# Substitutions in a Nanobody Modelled Against Anaerococcus Prp

The starting design was a 119-residue nanobody (VHH), modelled against strands, helices and a loop of the ribosomal processing cysteine protease Prp from Anaerococcus.

Target sequence: MIKVNLIYNKDIFKGFEITGHADYDEHGKDIVCAAVSMLAYTTVNSLDSYDYEVEFSDDEETMKLLVENPSHDSEVILNTFNTGIWTLTQSYSDFVEAYKTII

Starting nanobody: EVQLVESGGGVVQPGGSLRLSCAASGFKFRKYTMSWVRQAPGKGPEWVSDISAYGRRTLYADSVKGRFTISRDNSKNTLYLQMNSLRPEDTALYYCAKENKGDGSLEYSSQGTLVTVSS

Folding the sequences together gives this model.
């Protein structure tokens, strides 16, 4: 199961953390892993293209992104990621789960 | 103006149950994801649960899974949290929150409702 942690600083959507394995050996799980990875890296690359400062890491077990100085536009980019995760869970709820952490 | 008003808190023994309500006004409640967030004394806020606009998807923190149930009645503009098998660590001020469209920011209630779980 892929776990997606949506990270808030009080009311501000600030980043995400993705854990869990795409070690599913059937085609269905591989598709879900690829979709989550594409959403995550599209988000990171979009934030970079607008010169946002981010704390980003990907160590095969955990991928984490935090926007250092969020603004409205960075929150919109992050909320697009959240919408993508929501869309996946409509069809693949057994493979992707989301939750929130408030820091 | 968005207004969120909680009720249903109180003092209860471990293993007990409570049902919280959050009355919403000033926005089209049925169109928004709603959250419960709690804050224990001296601690930071902790997300508890989400429910999607039409109730099709619910999410829970691991600490409350299987014990708490989020629900909503869009005809009454009311969000609910059924809390069963309560533990001392559930003691907190419970807030409801509206998730704003576009940027996903959270808009918290101003007061909250206090839940105290003690012997």
């Amino acid at each position: 199961m892929i776990k997606v942690n949506l990270i808030y600083n009080k009311d501000i959507f600030k980043g995400f953390e993705i854990t869990g394995h795409a070690d599913y050996d059937e085609h269905g799980k591989d598709i879900v892993c690829a979709a989550v990875s594409m959403l995550a890296y599209t988000t990171v690359n979009s934030l970079d293209s607008y010169d946002y400062e981010v704390e980003f890491s990907d160590d095969e077990e955990t991928m984490k992104l935090l926007v250092e100085n969020p603004s409205h536009d960075s929150e919109v980019i992050l909320n697009t990621f959240n919408t993508g995760i929501w869309t996946l869970t409509q069809s693949y709820s057994d493979f992707v789960e989301a939750y929130k952490t408030i820091i | 103006e968005v207004q969120l008003v909680e009720s249903g808190g109180g003092v209860v023994q471990p293993g007990g149950s409570l049902r919280l309500s959050c009355a919403a006004s000033g926005f089209k409640f049925r169109k928004y994801t709603m959250s419960w967030v709690r804050q224990a004394p001296g601690k930071g806020p902790e997300w508890v649960s989400d429910i999607s606009a039409y109730g099709r998807r619910t999410l829970y923190a691991d600490s409350v899974k299987g014990r708490f149930t989020i629900s909503r009645d869009n005809s009454k503009n009311t969000l609910y949290l059924q809390m069963n098998s309560l533990r001392p660590e559930d003691t907190a001020l419970y807030y409801c929150a509206k998730e704003n469209k576009g940027d996903g920011s959270l808009e918290y209630s101003s007061q909250g409702t206090l839940v105290t779980v003690s012997s």

Numbering is sequential along each chain and follows no antibody scheme. Every structure and outcome described here came from prediction rather than laboratory measurement.

The nanobody's Val37, Pro45 and Trp47 gathered around target Ile102, while its Asp50 and Glu99 formed salt bridges with target Lys100. Its Ser52 and Arg57 lay against target Trp86, on a helix. Its third variable loop, CDR3, reached target Tyr8, Lys10 and Asp11, as well as the target's helical residues His72, Glu75 and Asn79. Each mutant was compared with the baseline, the best design up to that point, and substitutions were carried forward only where stated.

## D50Y/R57M

The double mutant D50Y/R57M was strongly disfavored by the calculation and could not be placed reliably on the target. Binder Asp50 had paired with target Lys100, while binder Arg57 had touched target Trp86 and hydrogen-bonded to target Thr89. Both charges disappeared together, so neither substitution could be blamed alone.

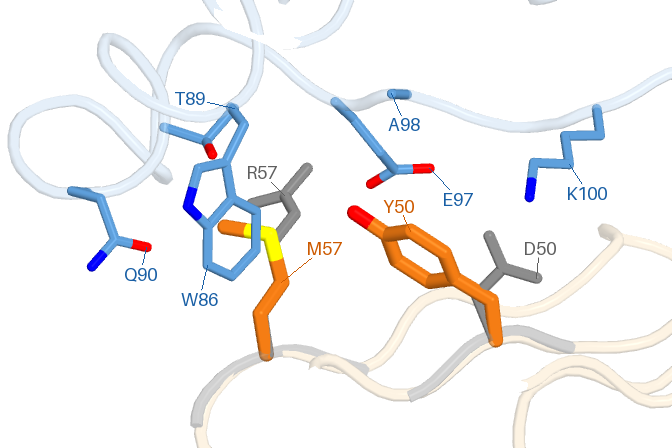
D50Y/R57M overlaid on the earlier pose near target Trp86, Thr89 and Lys100, with old side chains gray, new ones orange and target residues blue. The close-ups each come from a single predicted structure, whose polar contacts are dashed; the description keeps to bonds found in a majority of the models.

## Y108F

Y108F underperformed severely in silico. Binder Tyr108 had rested against target Lys10 and Asp11 and hydrogen-bonded to the backbone of that lysine, whereas the mutant had no dependable pose. Phenylalanine keeps the ring and lacks only the hydroxyl, which suggested that the hydrogen bond mattered.

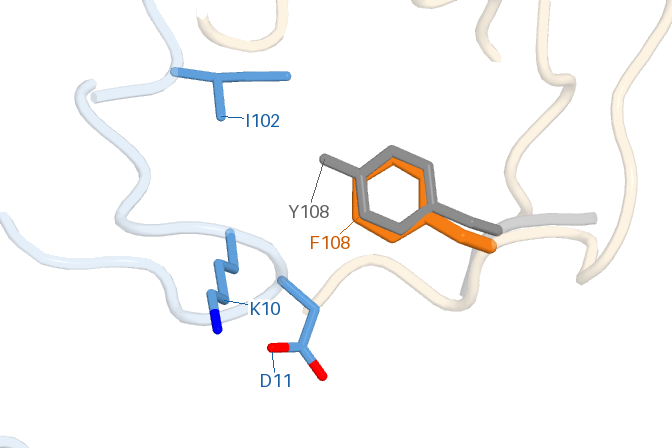
Y108F beside target Lys10, Asp11 and Ile102.

## S52D

S52D was expected to be a stronger binder and became the baseline. Binder Ser52 had contacted target Trp86, yet the aspartate had no consistent partner on the target. Direct contacts therefore did not explain the gain.

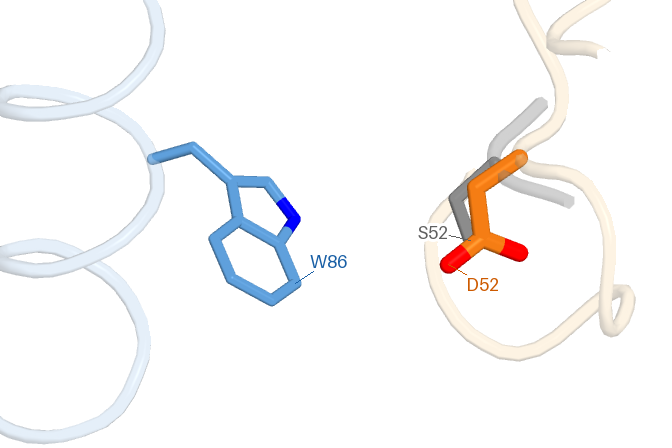
S52D beside target Trp86.

## D50E

The calculation heavily disfavored D50E, leaving its placement uncertain. Glutamate retains the charge with which binder Asp50 engaged target Lys100, but is one methylene longer. The site probably depended on the exact reach of the carboxylate as well as on its charge.

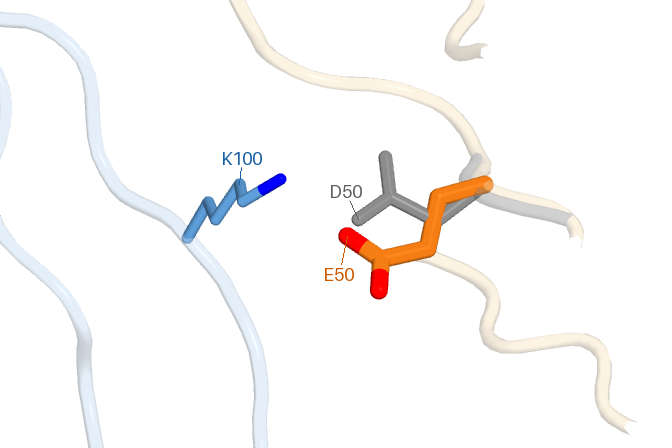
D50E overlaid on the earlier pose beside target Lys100.

## D50S/D103T

D50S/D103T was expected to be a much weaker binder, and no reliable complex emerged. Serine could not reproduce the salt bridge to target Lys100, while threonine replaced an aspartate that had hydrogen-bonded to target His72 and lain against target Glu75. The D50E result made position 50 the likelier cause, although this pair did not isolate it.

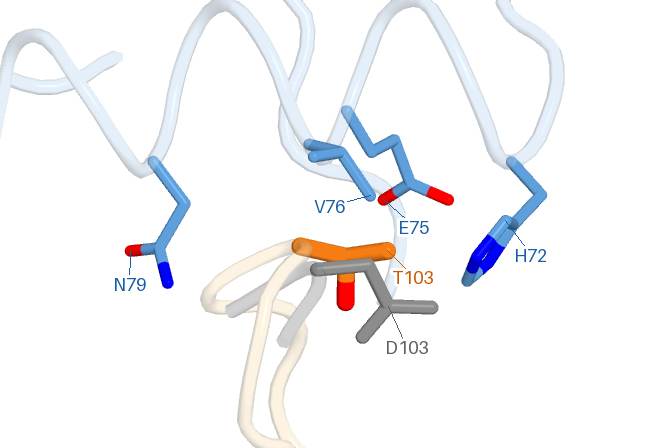
D103T overlaid on the earlier pose near target His72, Glu75, Val76 and Asn79.

## Y54G/S105G

Y54G/S105G outperformed the baseline in silico, and both substitutions were kept. Binder position 54 had no persistent target contact before or after. Binder Ser105 had grazed target Tyr8, Asp11 and Glu75, and glycine still brushed the first two, while binder Asp103 lost its hydrogen bond and packing with target His72. These contacts did not account for the gain. Glycine may have eased a loop conformation, but neither substitution could be credited separately.

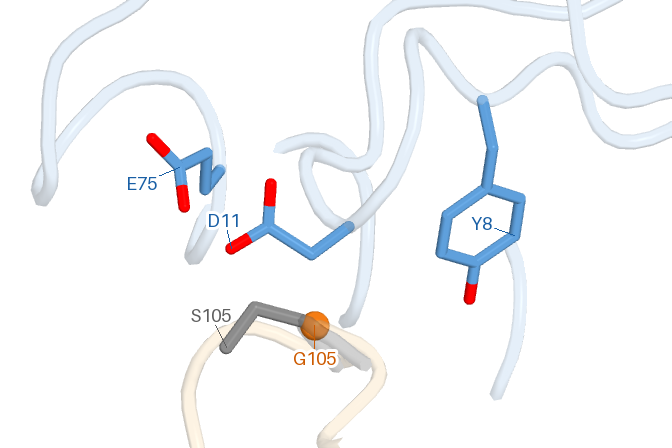
S105G among target Tyr8, Asp11 and Glu75.

## L106H

Much weaker binding was predicted for L106H. Like leucine, histidine leaned on target Tyr8, and it added a hydrogen bond to target Lys100. However, its backbone no longer bonded to that of target Asp11, and binder Gly104 lost its backbone hydrogen bond to target Tyr8. The new polar contact apparently came at the expense of the loop's fit.

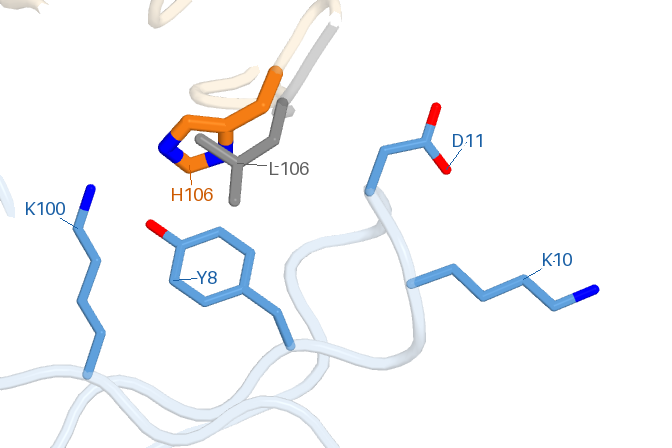
L106H near target Tyr8, Lys10, Asp11 and Lys100.

## D52L/G104Y

D52L/G104Y fell far below the baseline in the calculation, with no trustworthy pose. Binder Asp52 had only skimmed target Trp86, whereas the backbone of binder Gly104 had hydrogen-bonded to target Tyr8. A bulky ring could have obstructed that close approach, though losing the aspartate may also have contributed.

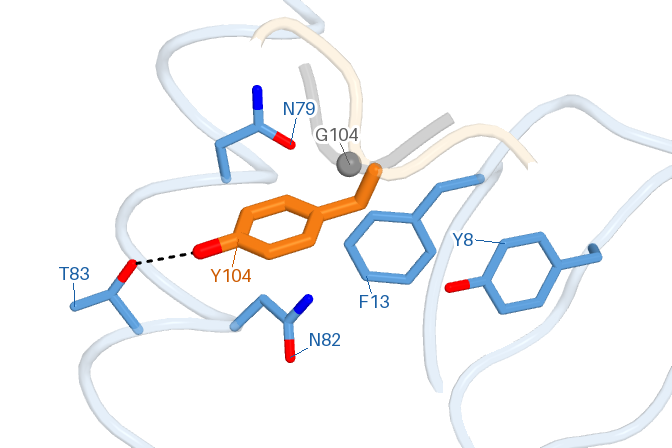
G104Y among target Tyr8, Phe13, Asn79 and Asn82.

## D52N

D52N underperformed in silico. Both residues made only glancing contact with target Trp86, and a new salt bridge between binder Asp62 and target Lys3 did not rescue the mutant. Because asparagine is similar in size to aspartate but neutral, the negative charge seemed useful, for reasons the contacts did not reveal.

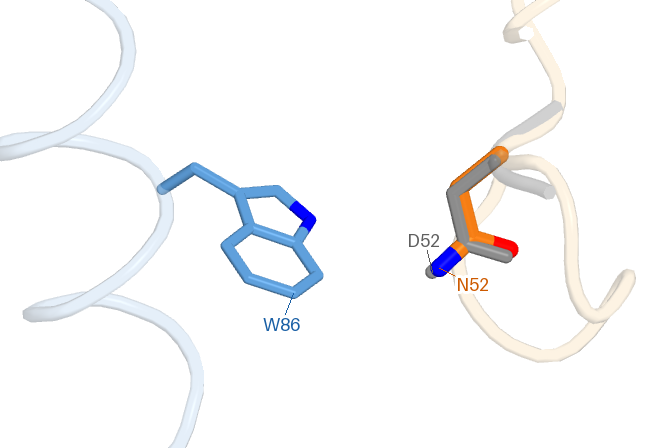
D52N beside target Trp86.

## D103T

On its own, D103T was favored by the calculation and joined the baseline. Binder Asp103 had held a negative charge close to target Glu75. Threonine fitted against both target Glu75 and His72, and binder Lys101 gained a backbone hydrogen bond to target Asn79. Relief of charge repulsion was a plausible explanation. The result also pointed to D50S as the liability in D50S/D103T, although the baseline had since changed.

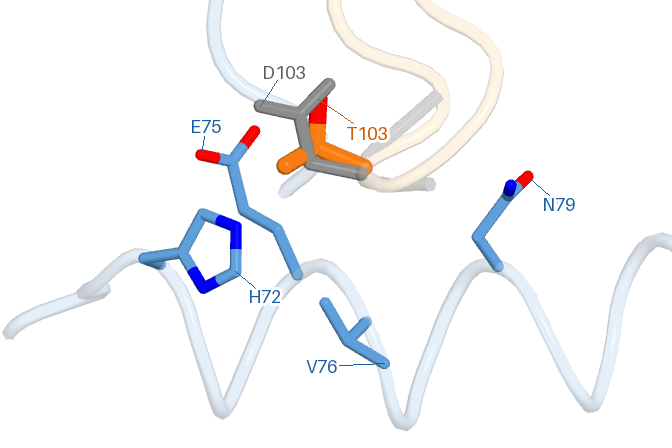
D103T near target His72, Glu75, Val76 and Asn79.

## K101N/L106N

K101N/L106N was expected to bind far more weakly. Binder position 101 lost its backbone hydrogen bond to target Asn79. Binder Asn106 kept the backbone pairing with target Asp11 but gave up leucine's contact with target Tyr8, as might happen when a polar amide replaces a hydrophobic group beside a ring. Either loss, or both, could have been responsible.

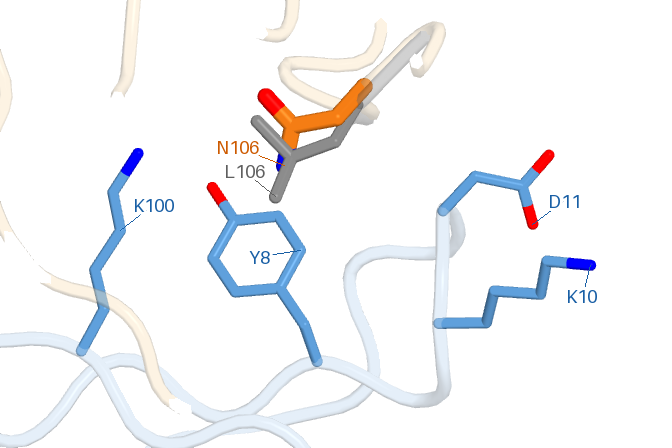
L106N near target Tyr8, Lys10, Asp11 and Lys100.

## D50Y/G105V

The calculation strongly disfavored D50Y/G105V and gave no convincing arrangement of the chains. Tyrosine removed a carboxylate from target Lys100, while valine added bulk where binder Gly105 had lightly touched target Tyr8, Asp11, Phe13 and Glu75. The two effects were inseparable, but every mutant lacking binder Asp50 had fared very poorly.

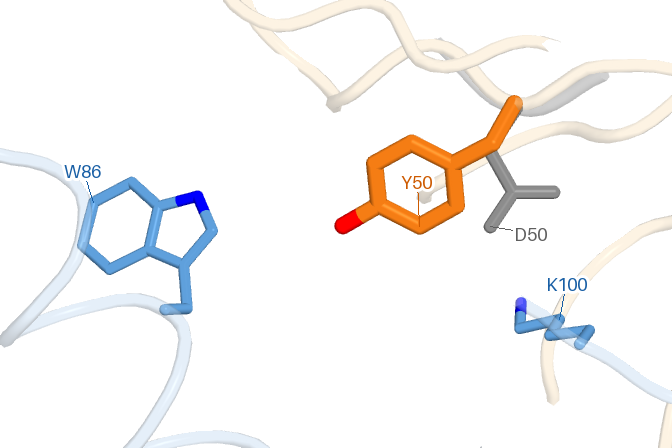
D50Y overlaid on the earlier pose near target Trp86 and Lys100.

## E99K

The charge reversal E99K greatly underperformed in silico and could not be positioned with confidence. Binder Glu99 had supplied the second salt bridge to target Lys100. A lysine there would presumably turn attraction into repulsion.

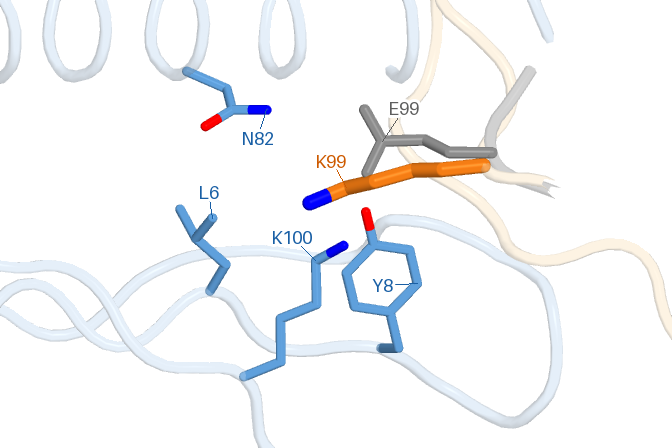
E99K overlaid on the earlier pose near target Leu6, Tyr8, Asn82 and Lys100.

## G102S

G102S was predicted to be a far weaker binder, and its pose was unresolved. Binder Gly102 had hydrogen-bonded through its backbone to target Asn79. Serine has the same backbone groups, so the position probably required either glycine's conformational freedom or the absence of a side chain.

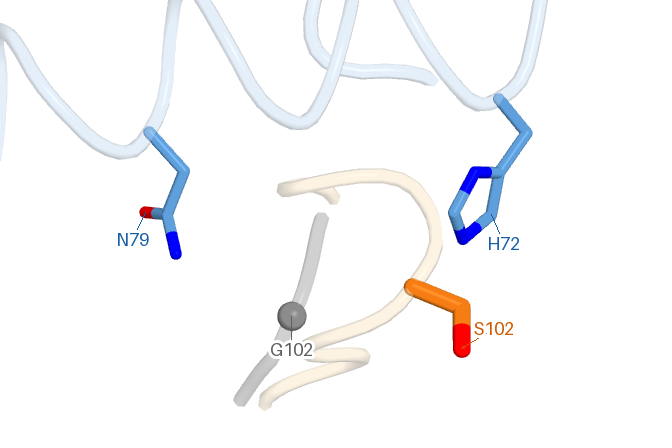
G102S overlaid on the earlier pose near target His72 and Asn79.

## L59I

L59I performed on a par with the baseline in silico and was not retained. Binder Leu59 made only marginal contact with target Ala98 in this baseline, and isoleucine brushed both target Ala98 and Tyr99. Binder Lys65 also came near the like-charged target Lys3. So lightly engaged a position appeared to accept either isomer.

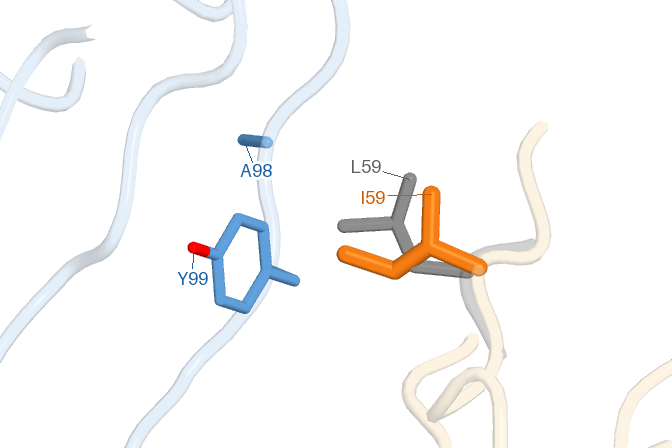
L59I beside target Ala98 and Tyr99.

## Y108M

Y108M was disfavored by the calculation. Methionine kept neither tyrosine's packing against target Lys10 and Asp11 nor its hydrogen bond, and binder Lys65 again approached target Lys3. Both replacements of the tyrosine thus supported a role for its hydroxyl, although the contacts did not explain why methionine's setback was milder than phenylalanine's had been on the starting design.

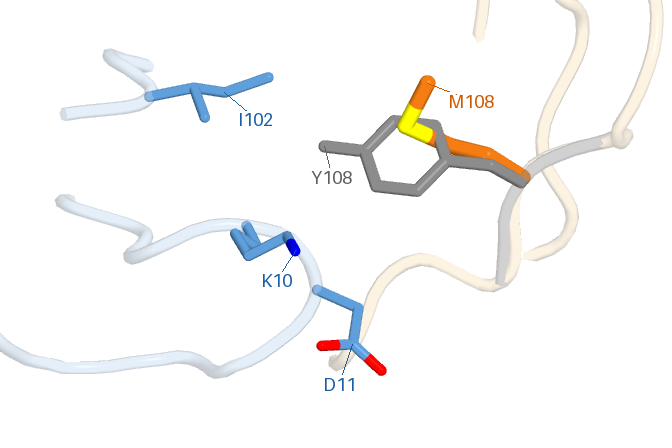
Y108M beside target Lys10, Asp11 and Ile102.

## G105I

G105I underperformed by a wide margin in silico. Isoleucine turned glycine's faint contacts with target Asp11 and Glu75 into firm packing, and binder Leu106 also settled against target Asp11, but binder Thr103 lost contact with target His72. A branched hydrophobic group between two acidic residues may have shielded them from water and displaced the loop.

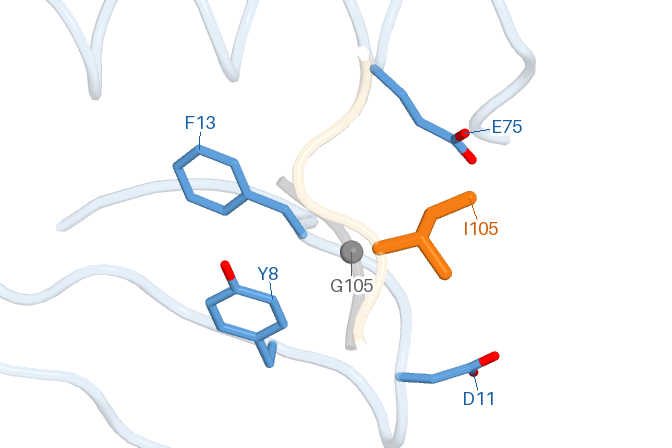
G105I among target Tyr8, Asp11, Phe13 and Glu75.

## R57W

R57W was expected to be a weaker binder. Tryptophan preserved arginine's contact with target Trp86 and added one with target Gln90, but the salt bridge between binder Glu99 and target Lys100 was lost. The large ring may have shifted the nanobody, trading a central interaction for a peripheral one.

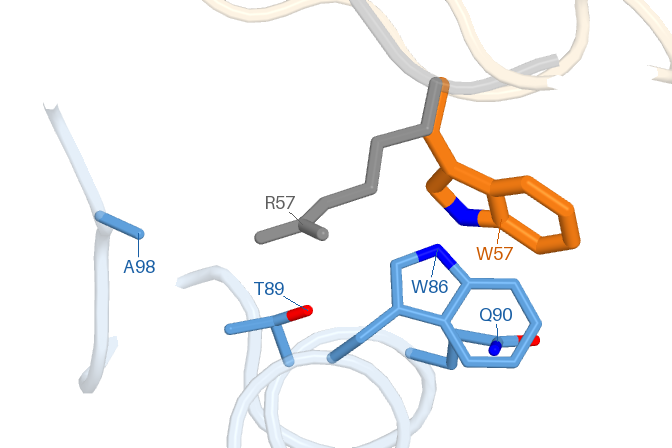
R57W near target Trp86, Thr89, Gln90 and Ala98.

## S52D/Y54G/D103T/S105G

The best design overall combined S52D/Y54G/D103T/S105G. It far outperformed the starting nanobody in silico, and its interface was predicted with moderate confidence.

Final nanobody: EVQLVESGGGVVQPGGSLRLSCAASGFKFRKYTMSWVRQAPGKGPEWVSDIDAGGRRTLYADSVKGRFTISRDNSKNTLYLQMNSLRPEDTALYYCAKENKGTGGLEYSSQGTLVTVSS

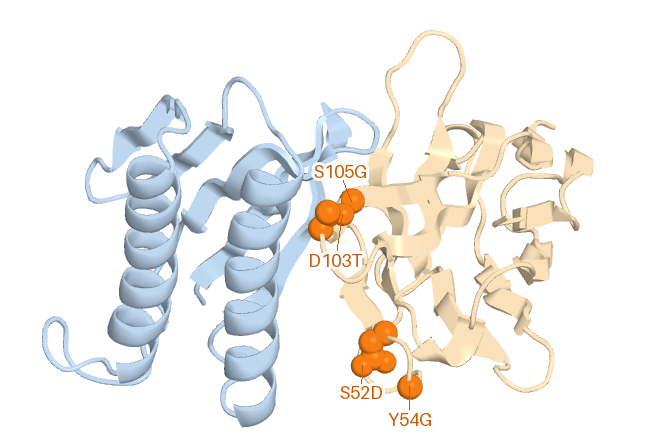
The final complex, with the target pale blue, the nanobody pale orange and side chains that differ from the start shown as orange spheres.

The predictions favored a binder that met target Lys100 with two acids, Asp50 and Glu99, the first specifically an aspartate. They also favored binder Tyr108, with its hydroxyl on the backbone of target Lys10, and hydrophobic Leu106 against target Tyr8. The binder's Val37, Pro45 and Trp47 still surrounded target Ile102, and its Lys65 paired with target Glu97, although these positions were never varied.

Within CDR3, the calculations preferred glycine at 102 and 105, probably also at 104, and neutral threonine at 103 beside target Glu75. This compact loop placed backbone hydrogen bonds on target Tyr8, Asp11 and Asn79. Elsewhere in the binder, aspartate was favored at 52 and arginine over tryptophan at 57, while position 59 accepted leucine or isoleucine. The predictions argued against disturbing the acids around target Lys100, placing negative charge beside target Glu75, enlarging the CDR3 glycines, or adding contacts at the cost of existing salt bridges and backbone hydrogen bonds.